# Nanobody substitutions against the repressor NsrR

The target was the HTH-type transcriptional repressor NsrR from Planctomycetia. Both chains are numbered sequentially as shown.

Target sequence: MITQTAEYALRAIVLLADKEEVISRLDIAEVTQVPSDYLTKVLQELVRAGIVNGQRGRGGGYSLVRSPEQLSVYDVVAVIAPLRRIETCPLGLSEHHKLCPLHKRLDEAAAQVEQALKQTTIAELIAKKQLQANCRFPNHL

Starting nanobody, the first template: QVQLVETGGGLVQPGGSLRLSCTASGFSIRLIDMTWYRQAPGKQRELVAVIDSKGNETNYTDSVRGRFTISRDNTKNMVYLQMNSLKPEDTAVYYCNVEYRDSWGQGTQVTVSS

Structure prediction before any mutation:
């Protein structure tokens, strides 16, 4: 459903949104347990997309640019691993100008996943101080 | 190596007070929400208190609210639990934990008995 790289991006975004400060790449890696190579690439893509800001120098690191209440899970996932919509026949039949029944059903399922991600904000993922540990990021161990 | 060490437990009479300490080593708690749990004999481990990474927001299970206070000192890499007005039902082994690491120390025994 969500790729591993997209999961890593979500872990980083949730941390940045929850702590509301500039956090170094090394601290992000330590807290989120995202592998260093993946984290570097993920952060670069998020900066390129204008979701995260990178600061250089002493006290440098990364911070969230977009409001967690207005940033969807889709906005993050699509930057890292754009969801592919099925627009051509995977059977390679050139006479097919529209999706065949199998691809239409698969495309409809992909559209439902896409819509669910668009409806879920990063603010919804940020755990408040709860006495019961439910679905929390980062998911490790 | 990541390690959490709880101290400050002991035997105390009902109505008494204890202060528990949790020392983290091998990692920084600066960006991590910290929790206290307790486990009485024959019972499941339960959450007692939680504190956010900056120490600004706290929460408590109902049975300890108003009697226990969680706090932290990020410069010392430590978390504390001040336990006042202790009751026999507070008897348990107390653990601190990093919410997302599932790493547990030995805990510290608190016994409230007349």
């Amino acid at each position: 459903m969500i790729t591993q790289t997209a999961e890593y991006a979500l872990r980083a975004i949730v941390l940045l949104a929850d702590k509301e400060e500039v956090i170094s790449r090394l601290d992000i890696a330590e807290v989120t347990q995202v592998p260093s190579d993946y984290l570097t690439k993920v952060l670069q893509e998020l900066v390129r997309a204008g979701i995260v800001n990178g600061q250089r120098g002493r006290g440098g690191g990364y911070s969230l640019v977009r409001s967690p209440e207005q940033l969807s899970v889709y906005d993050v996932v699509a930057v890292i691993a754009p969801l592919r919509r099925i627009e051509t026949c995977p059977l390679g039949l050139s006479e097919h100008h529209k999706l065949c029944p199998l691809h239409k059903r698969l495309d409809e399922a992909a559209a439902q996943v896409e819509q669910a991600l668009k409806q879920t904000t990063i603010a919804e993922l940020i755990a408040k101080k709860q006495l019961q540990a439910n679905c929390r990021f980062p998911n490790h161990l | 190596q990541v390690q959490l060490v709880e101290t400050g437990g002991g035997l105390v009479q009902p109505g008494g007070s204890l202060r528990l300490s949790c020392t983290a080593s091998g990692f920084s708690i600066r960006l991590i929400d910290m929790t206290w749990y307790r486990q009485a004999p024959g019972k499941q481990r339960e959450l007692v208190a939680v504190i956010d990474s900056k120490g600004n927001e706290t929460n408590y299970t109902d049975s300890v609210r108003g009697r226990f206070t969680i706090s932290r000192d990020n410069t010392k890499n430590m978390v504390y639990l001040q336990m006042n007005s202790l009751k026999p039902e507070d008897t348990a082994v107390y653990y601190c934990n990093v919410e997302y690491r599932d790493s547990w120390g030995q805990g510290t025994q608190v016994t409230v008995s007349s």

Every structure and every outcome below was computed by a model, and none has been tested at the bench.

## S53L with Y100P

Upon S53L and Y100P, the complex with the target was predicted to form far less readily, so the template stayed as it was. In the template, S53 in the second CDR loop hydrogen-bonded to target K19, and Y100 in the third CDR loop packed against target R136 and H140. The model could not place the mutant with confidence. A likely factor is that neither leucine nor proline has a polar side chain to replace the serine's hydrogen bond or an aromatic ring to replace the tyrosine's.

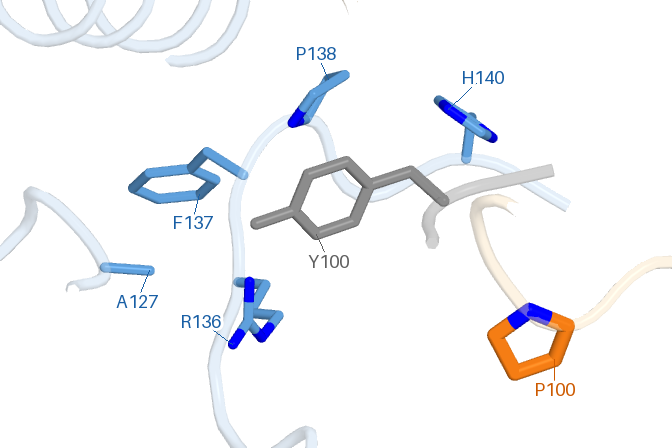
Y100P laid onto the earlier design's pose, old side chain gray and new one orange, with target residues A127, R136, F137, P138 and H140 in blue. Each close-up shows one of several predicted models, with close polar atoms joined by dashes; the text counts only contacts that most of the models share.

## D33R with D102Y

Introducing D33R and D102Y into the binder greatly decreased its predicted affinity for the target, and the pair was dropped. D33, in the first CDR loop, formed a salt bridge with target K19 while sitting close to the like-charged target D18. D102, in the third loop, only grazed target L141. No trustworthy pose came back for the mutant. Arginine reverses the charge at 33, which probably set it against K19, though the second substitution may also have contributed.

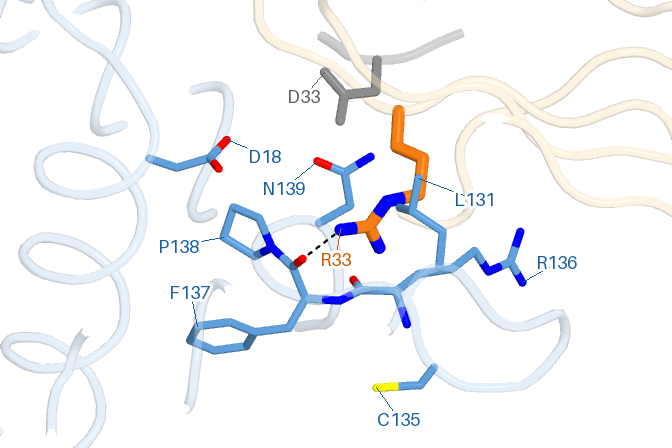
D33R, with target residues D18, L131, C135, R136, F137, P138 and N139.

## L31G with R101H

The predicted binding outlook for L31G with R101H was strongly negative, and the template was kept. L31 in the first loop packed against target I23, D27 and V31, and its backbone hydrogen-bonded to target K19. The side chain of R101 in the third loop hydrogen-bonded to the backbone of target E30. The mutant's placement was too uncertain to read new contacts. Glycine has no side chain with which to replace leucine's packing, a plausible part of the loss.

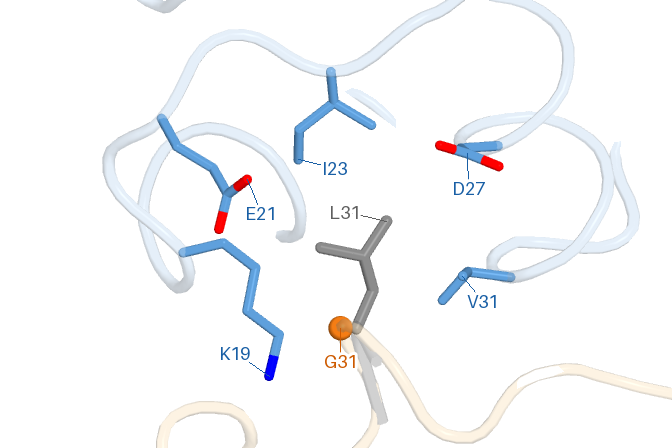
L31G laid onto the earlier design's pose, with target residues K19, E21, I23, D27 and V31.

## V50L with D52N

The V50L, D52N mutant was predicted to bind the target better, and it became the new template. Both residues lie in the second CDR loop. V50 had packed against target L131 and D52 against target K129. Afterwards L50 made only slight contact with L131, N52 had no lasting contact, and binder N59 lost its hydrogen bond to the backbone of K129. The listed contacts shrank, so they do not explain the gain, nor can it be assigned to either substitution.

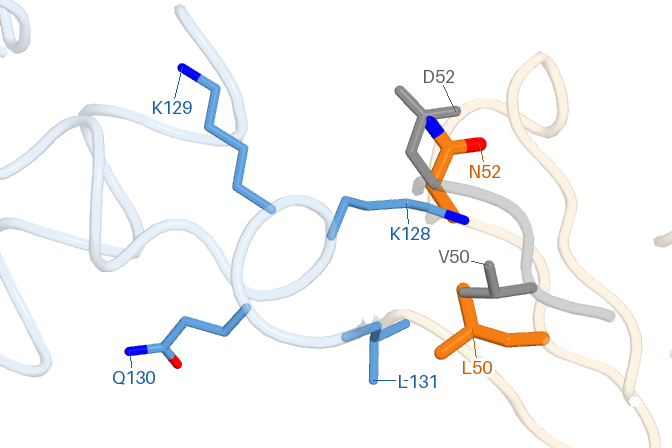
V50L and D52N, with target residues K128, K129, Q130 and L131.

## L31W with D33N

L31W with D33N seemed, by prediction, to diminish affinity severely, and it was not carried forward. The template still had L31 packed against target I23, D27 and V31, and D33 in its salt bridge with target K19. The model offered no reliable pose for the mutant. Asparagine is uncharged and cannot keep that salt bridge, which may have weakened binding. The much larger tryptophan at 31 could have added to the problem.

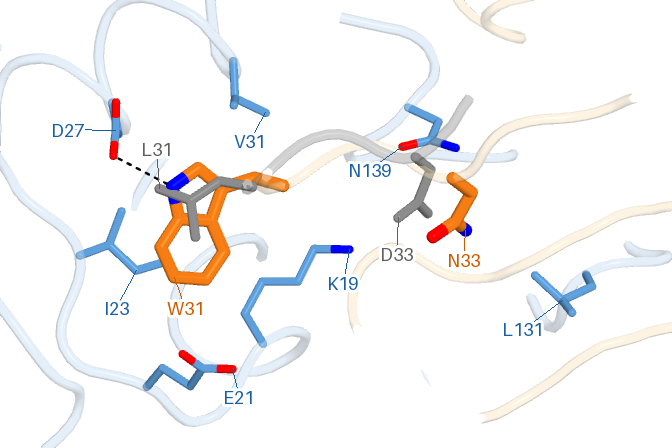
L31W and D33N, with target residues K19, E21, I23, D27, V31, L131 and N139.

## E99S with Y100W

The predicted effect of E99S and Y100W on binding, judged against the template, was a large improvement, and the mutant became the new template. In the pose after the previous gain, E99 had no steady partner and Y100 only touched target V31 lightly. W100 now packed against target R11, L15, V31, T32 and P138, and its backbone hydrogen-bonded to target Q33. S99 merely brushed target N139. Tryptophan's large aromatic surface probably suited this partly nonpolar patch, although E99S was not tested separately.

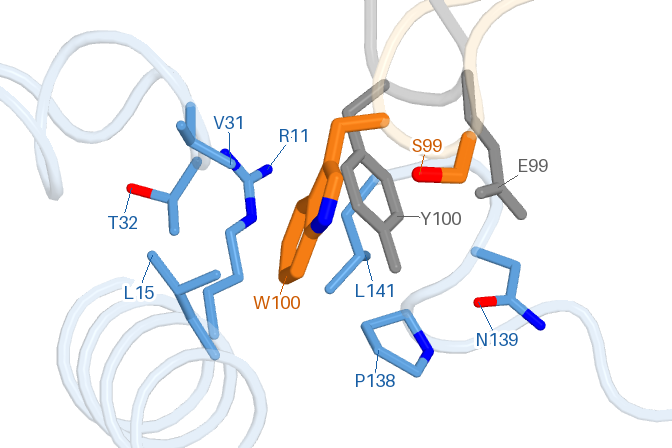
Y100W and E99S, with target residues R11, L15, V31, T32, P138, N139 and L141.

## G55K with W100Y

Upon G55K and W100Y, the complex was predicted to form far less readily, so W100 and G55 both stayed. G55, in the second loop, had no steady contact with the target. W100 was the broad packing residue just described. No dependable arrangement was found for the mutant. Tyrosine is also aromatic but smaller, and may have covered less of the patch. The new lysine at 55 leaves some doubt about the cause.

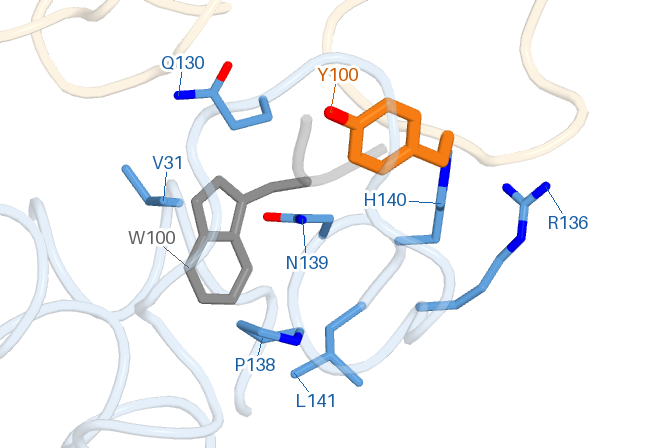
W100Y laid onto the earlier design's pose, with target residues V31, Q130, R136, P138, N139, H140 and L141.

## D33E with S53E

Introducing D33E and S53E into the binder greatly decreased its predicted affinity, and the template did not change. D33 now bridged to both target K19 and target K129, still near target D18, while S53 hydrogen-bonded to K19. The mutant could not be docked with any certainty. Glutamate keeps the negative charge at 33 but is longer, so size as well as charge may matter there. The added acid at 53 prevents a firm conclusion.

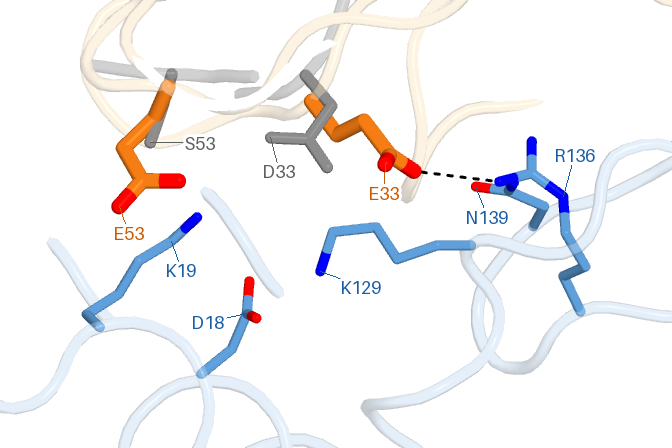
D33E and S53E, with target residues D18, K19, K129, R136 and N139.

## L31I with S53Y

The predicted binding outlook for L31I with S53Y was strongly negative, and the pair was set aside. L31 held its place against target I23, D27 and V31, with its backbone bonded to target K19, and S53 hydrogen-bonded to the same lysine. The mutant's pose was not credible enough to interpret. Isoleucine is as greasy as leucine and about the same size, so the far bulkier tyrosine at 53 may have been the greater disturbance, but the pair cannot settle that.

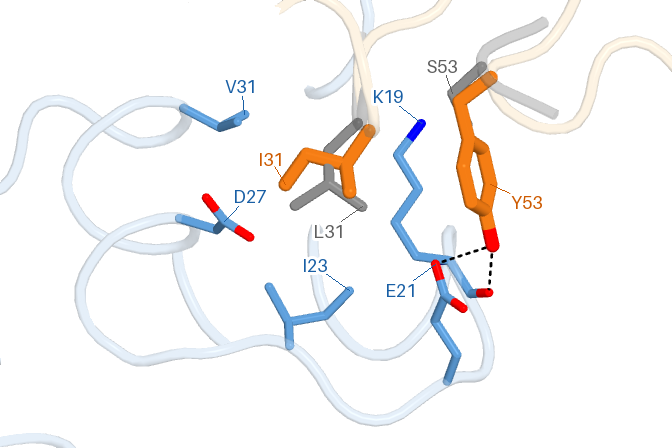
L31I and S53Y, with target residues K19, E21, I23, D27 and V31.

## L50V with R101F

The L50V, R101F mutant was predicted to bind the target far worse, and the template was retained. V50 packed against target L131 just as L50 had. R101 had hydrogen-bonded to the backbone of target E30 and to target Q33, whereas F101 only packed against Q33. Backbone hydrogen bonds from binder S28 to E30 and from W100 to Q33 also disappeared. Phenylalanine's side chain cannot hydrogen-bond as arginine's does, which probably explains part of the drop.

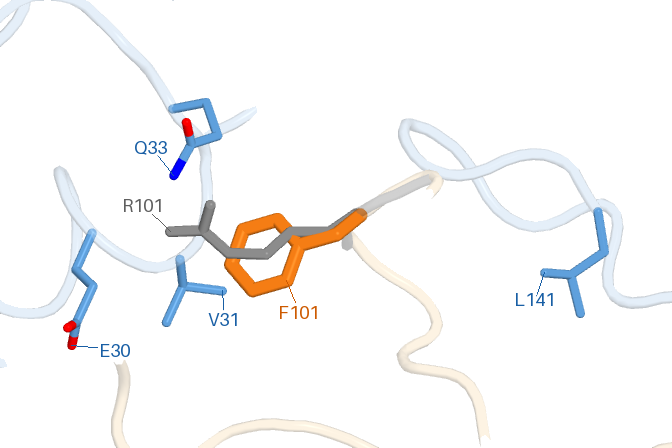
R101F, with target residues E30, V31, Q33 and L141.

## L31A with D33K

L31A with D33K seemed, by prediction, to diminish affinity severely, so neither substitution was kept. In the template, L31 packed against target I23, D27 and V31, and D33 paired with target K19 and K129. The model lost confidence in where the mutant sat. Lysine at 33 would bring positive charge towards those two target lysines, a likely source of repulsion. Alanine's smaller side chain may have cost packing too.

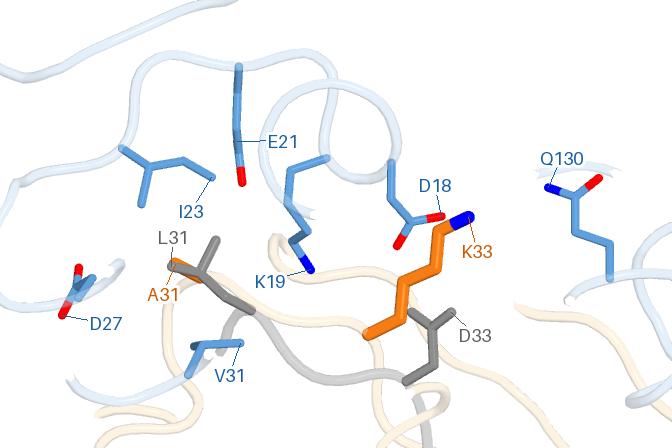
L31A and D33K, with target residues D18, K19, E21, I23, D27, V31 and Q130.

## L31F with K54F

The predicted effect of L31F and K54F on binding, judged against the template, was a large reduction, and the template stood. L31 made its usual contacts with target I23, D27, V31 and K19. K54, in the second loop, only lightly touched target K19 and E21. No convincing pose emerged for the mutant. Phenylalanine is nonpolar like leucine but bulkier, so it may have fitted poorly at 31. The contribution of K54F is unknown.

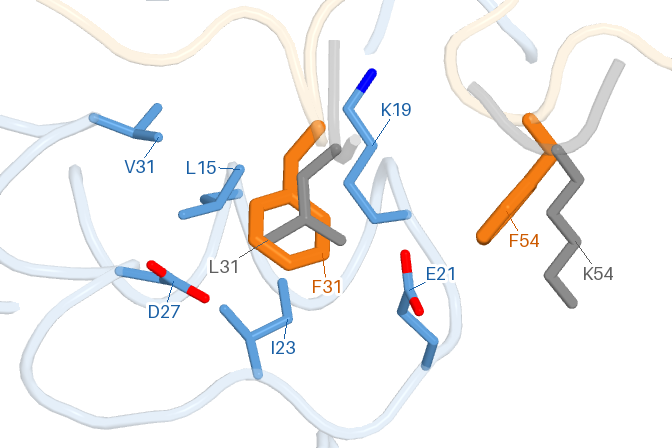
L31F and K54F, with target residues L15, K19, E21, I23, D27 and V31.

## S53P with S99T

Upon S53P and S99T, the complex was predicted to form far less readily, and both serines remained. S53 hydrogen-bonded to target K19, while S99 in the third loop had only faint contact with target N139. The model could not settle on a binding arrangement. Proline has no hydroxyl to keep the bond to K19, a reasonable partial explanation. Threonine at 99 is a milder change, but it was not tested alone.

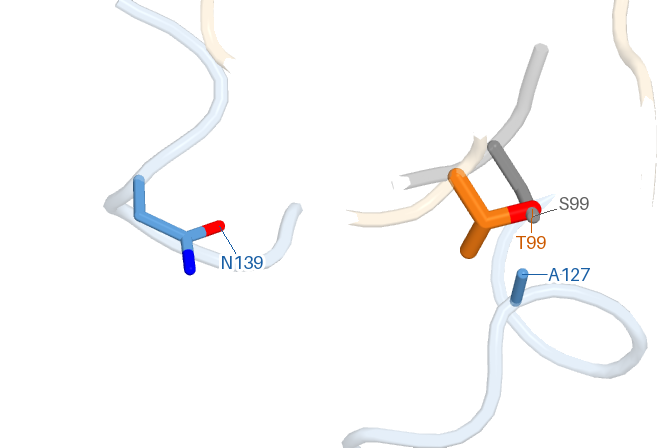
S99T, with target residues A127 and N139.

## F27G with I32L

Introducing F27G and I32L into the binder left its predicted affinity about unchanged, and the existing template was kept. Both residues belong to the first loop. Position 27 touched target E30 only slightly before and after, and position 32 packed against target V31 in both forms. R101 gained a hydrogen bond to the backbone of V31 and packed against it, while W100 lost its backbone bond to target Q33. Leucine and isoleucine are similar in size and greasiness, which fits the small effect.

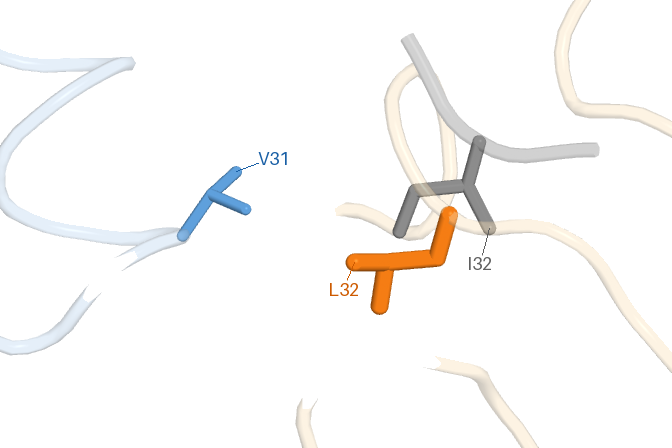
I32L, with target residue V31.

## L50N with V98P

The predicted binding outlook for L50N with V98P was positive, and this mutant became the new template. L50 had packed against target L131, but N50 made no steady contact. Position 98, in the third loop, had none before or after. Elsewhere, binder Y37 gained a hydrogen bond to target R136 and R101 gained one to the backbone of target V31, while D33 lost its salt bridge with K129 and W100 its backbone bond to Q33. With gains and losses mixed, the contacts do not clearly account for the improvement.

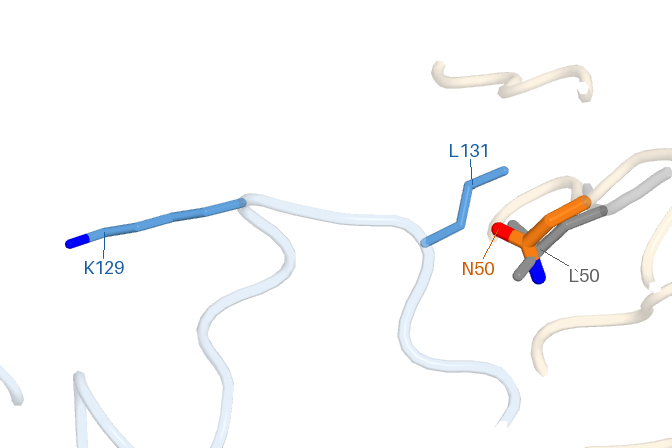
L50N, with target residues K129 and L131.

## R30K with W100Y

The R30K, W100Y mutant was predicted to bind the target far worse, and it was rejected. R30 in the first loop had formed salt bridges with target E21 and D27, and K30 kept only the one with D27. W100 had packed against target R11, V14, L15, V31, T32, P138 and L141. Y100 kept L15, V31 and P138, along with the backbone hydrogen bond to target N139. Tyrosine's smaller ring system probably covered less of the patch, and the lost salt bridge may have added to the cost.

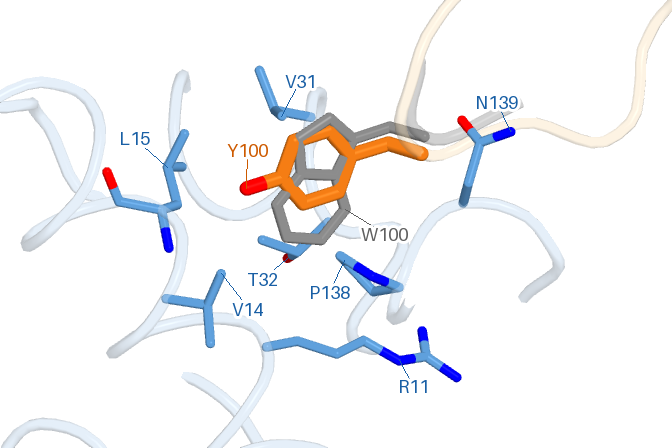
W100Y, with target residues R11, V14, L15, V31, T32, P138 and N139.

## L31R with W100D

L31R with W100D seemed, by prediction, to diminish affinity severely, and the template held. L31 packed against target I23, D27 and V31, and W100 against its broad patch around target L15, V31, P138 and L141. The mutant had no pose worth trusting. Aspartate is small and charged, a poor substitute for a large aromatic ring among nonpolar neighbors. The charged arginine at 31 may have done similar harm.

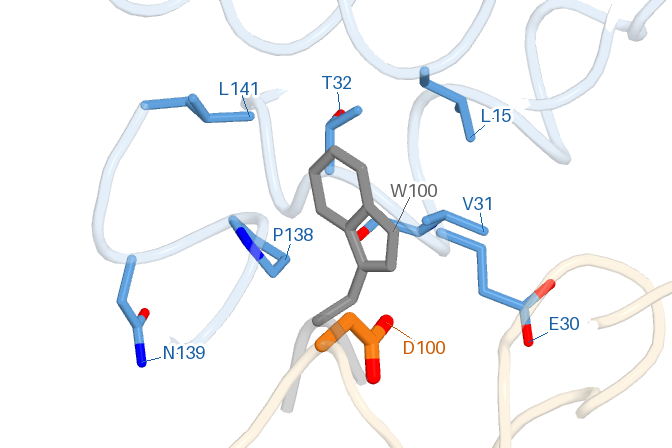
W100D, with target residues L15, E30, V31, T32, P138, N139 and L141.

## F27H with T35W

The predicted effect of F27H and T35W on binding, judged against the template, was a large reduction, so neither was adopted. H27 newly packed against target L141. W35 packed against target A133 and hydrogen-bonded to the backbone of target L131. The whole pose shifted, however: W100 lost its packing on target R11 and L15, and Y37 lost its hydrogen bond to target R136. The bulky tryptophan at 35 may have forced the shift, trading established contacts for new ones.

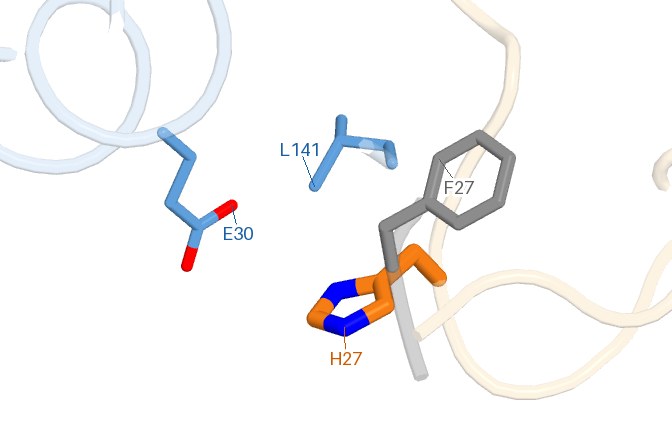
F27H, with target residues E30 and L141.

## The final design

The best design overall was the L50N, V98P mutant, predicted to bind far better than the starting nanobody. Against that start it carries V50N, D52N, V98P, E99S and Y100W.

Final nanobody: QVQLVETGGGLVQPGGSLRLSCTASGFSIRLIDMTWYRQAPGKQRELVANINSKGNETNYTDSVRGRFTISRDNTKNMVYLQMNSLKPEDTAVYYCNPSWRDSWGQGTQVTVSS

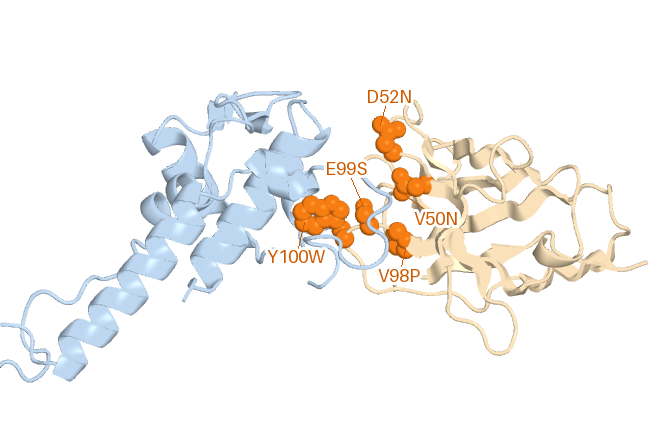
The whole final complex, target pale blue and binder pale orange, with the side chains that differ from the start as orange spheres.

## What this target wants from a binder

The predictions favor a large aromatic side chain at binder position 100, lying over target R11, V14, L15, V31, T32, P138 and L141. Tryptophan arrived with the largest gain, and pairs that replaced it with tyrosine or aspartate fared far worse.

They also favor leucine at 31, against target I23, D27 and V31. Glycine, alanine, isoleucine, phenylalanine, tryptophan and arginine all appeared in failed pairs. Aspartate at 33 is favored for its salt bridge with target K19. Positive, neutral and longer acidic replacements all accompanied large losses. Small, polar S53 suits the same lysine better, by prediction, than the leucine, glutamate, tyrosine or proline tried there.

Arginine is favored at 101, where it reaches the backbone of target E30 and V31, and at 30, where it pairs with target E21 and D27. Position 50 looks more tolerant: leucine and asparagine each came with an improvement, so packing against target L131 from there seems unnecessary.

The predictions advise against losing the aromatic bulk at 100, placing positive charge at 33, or crowding position 53. Most of these lessons rest on paired substitutions, so the share owed to each residue remains uncertain.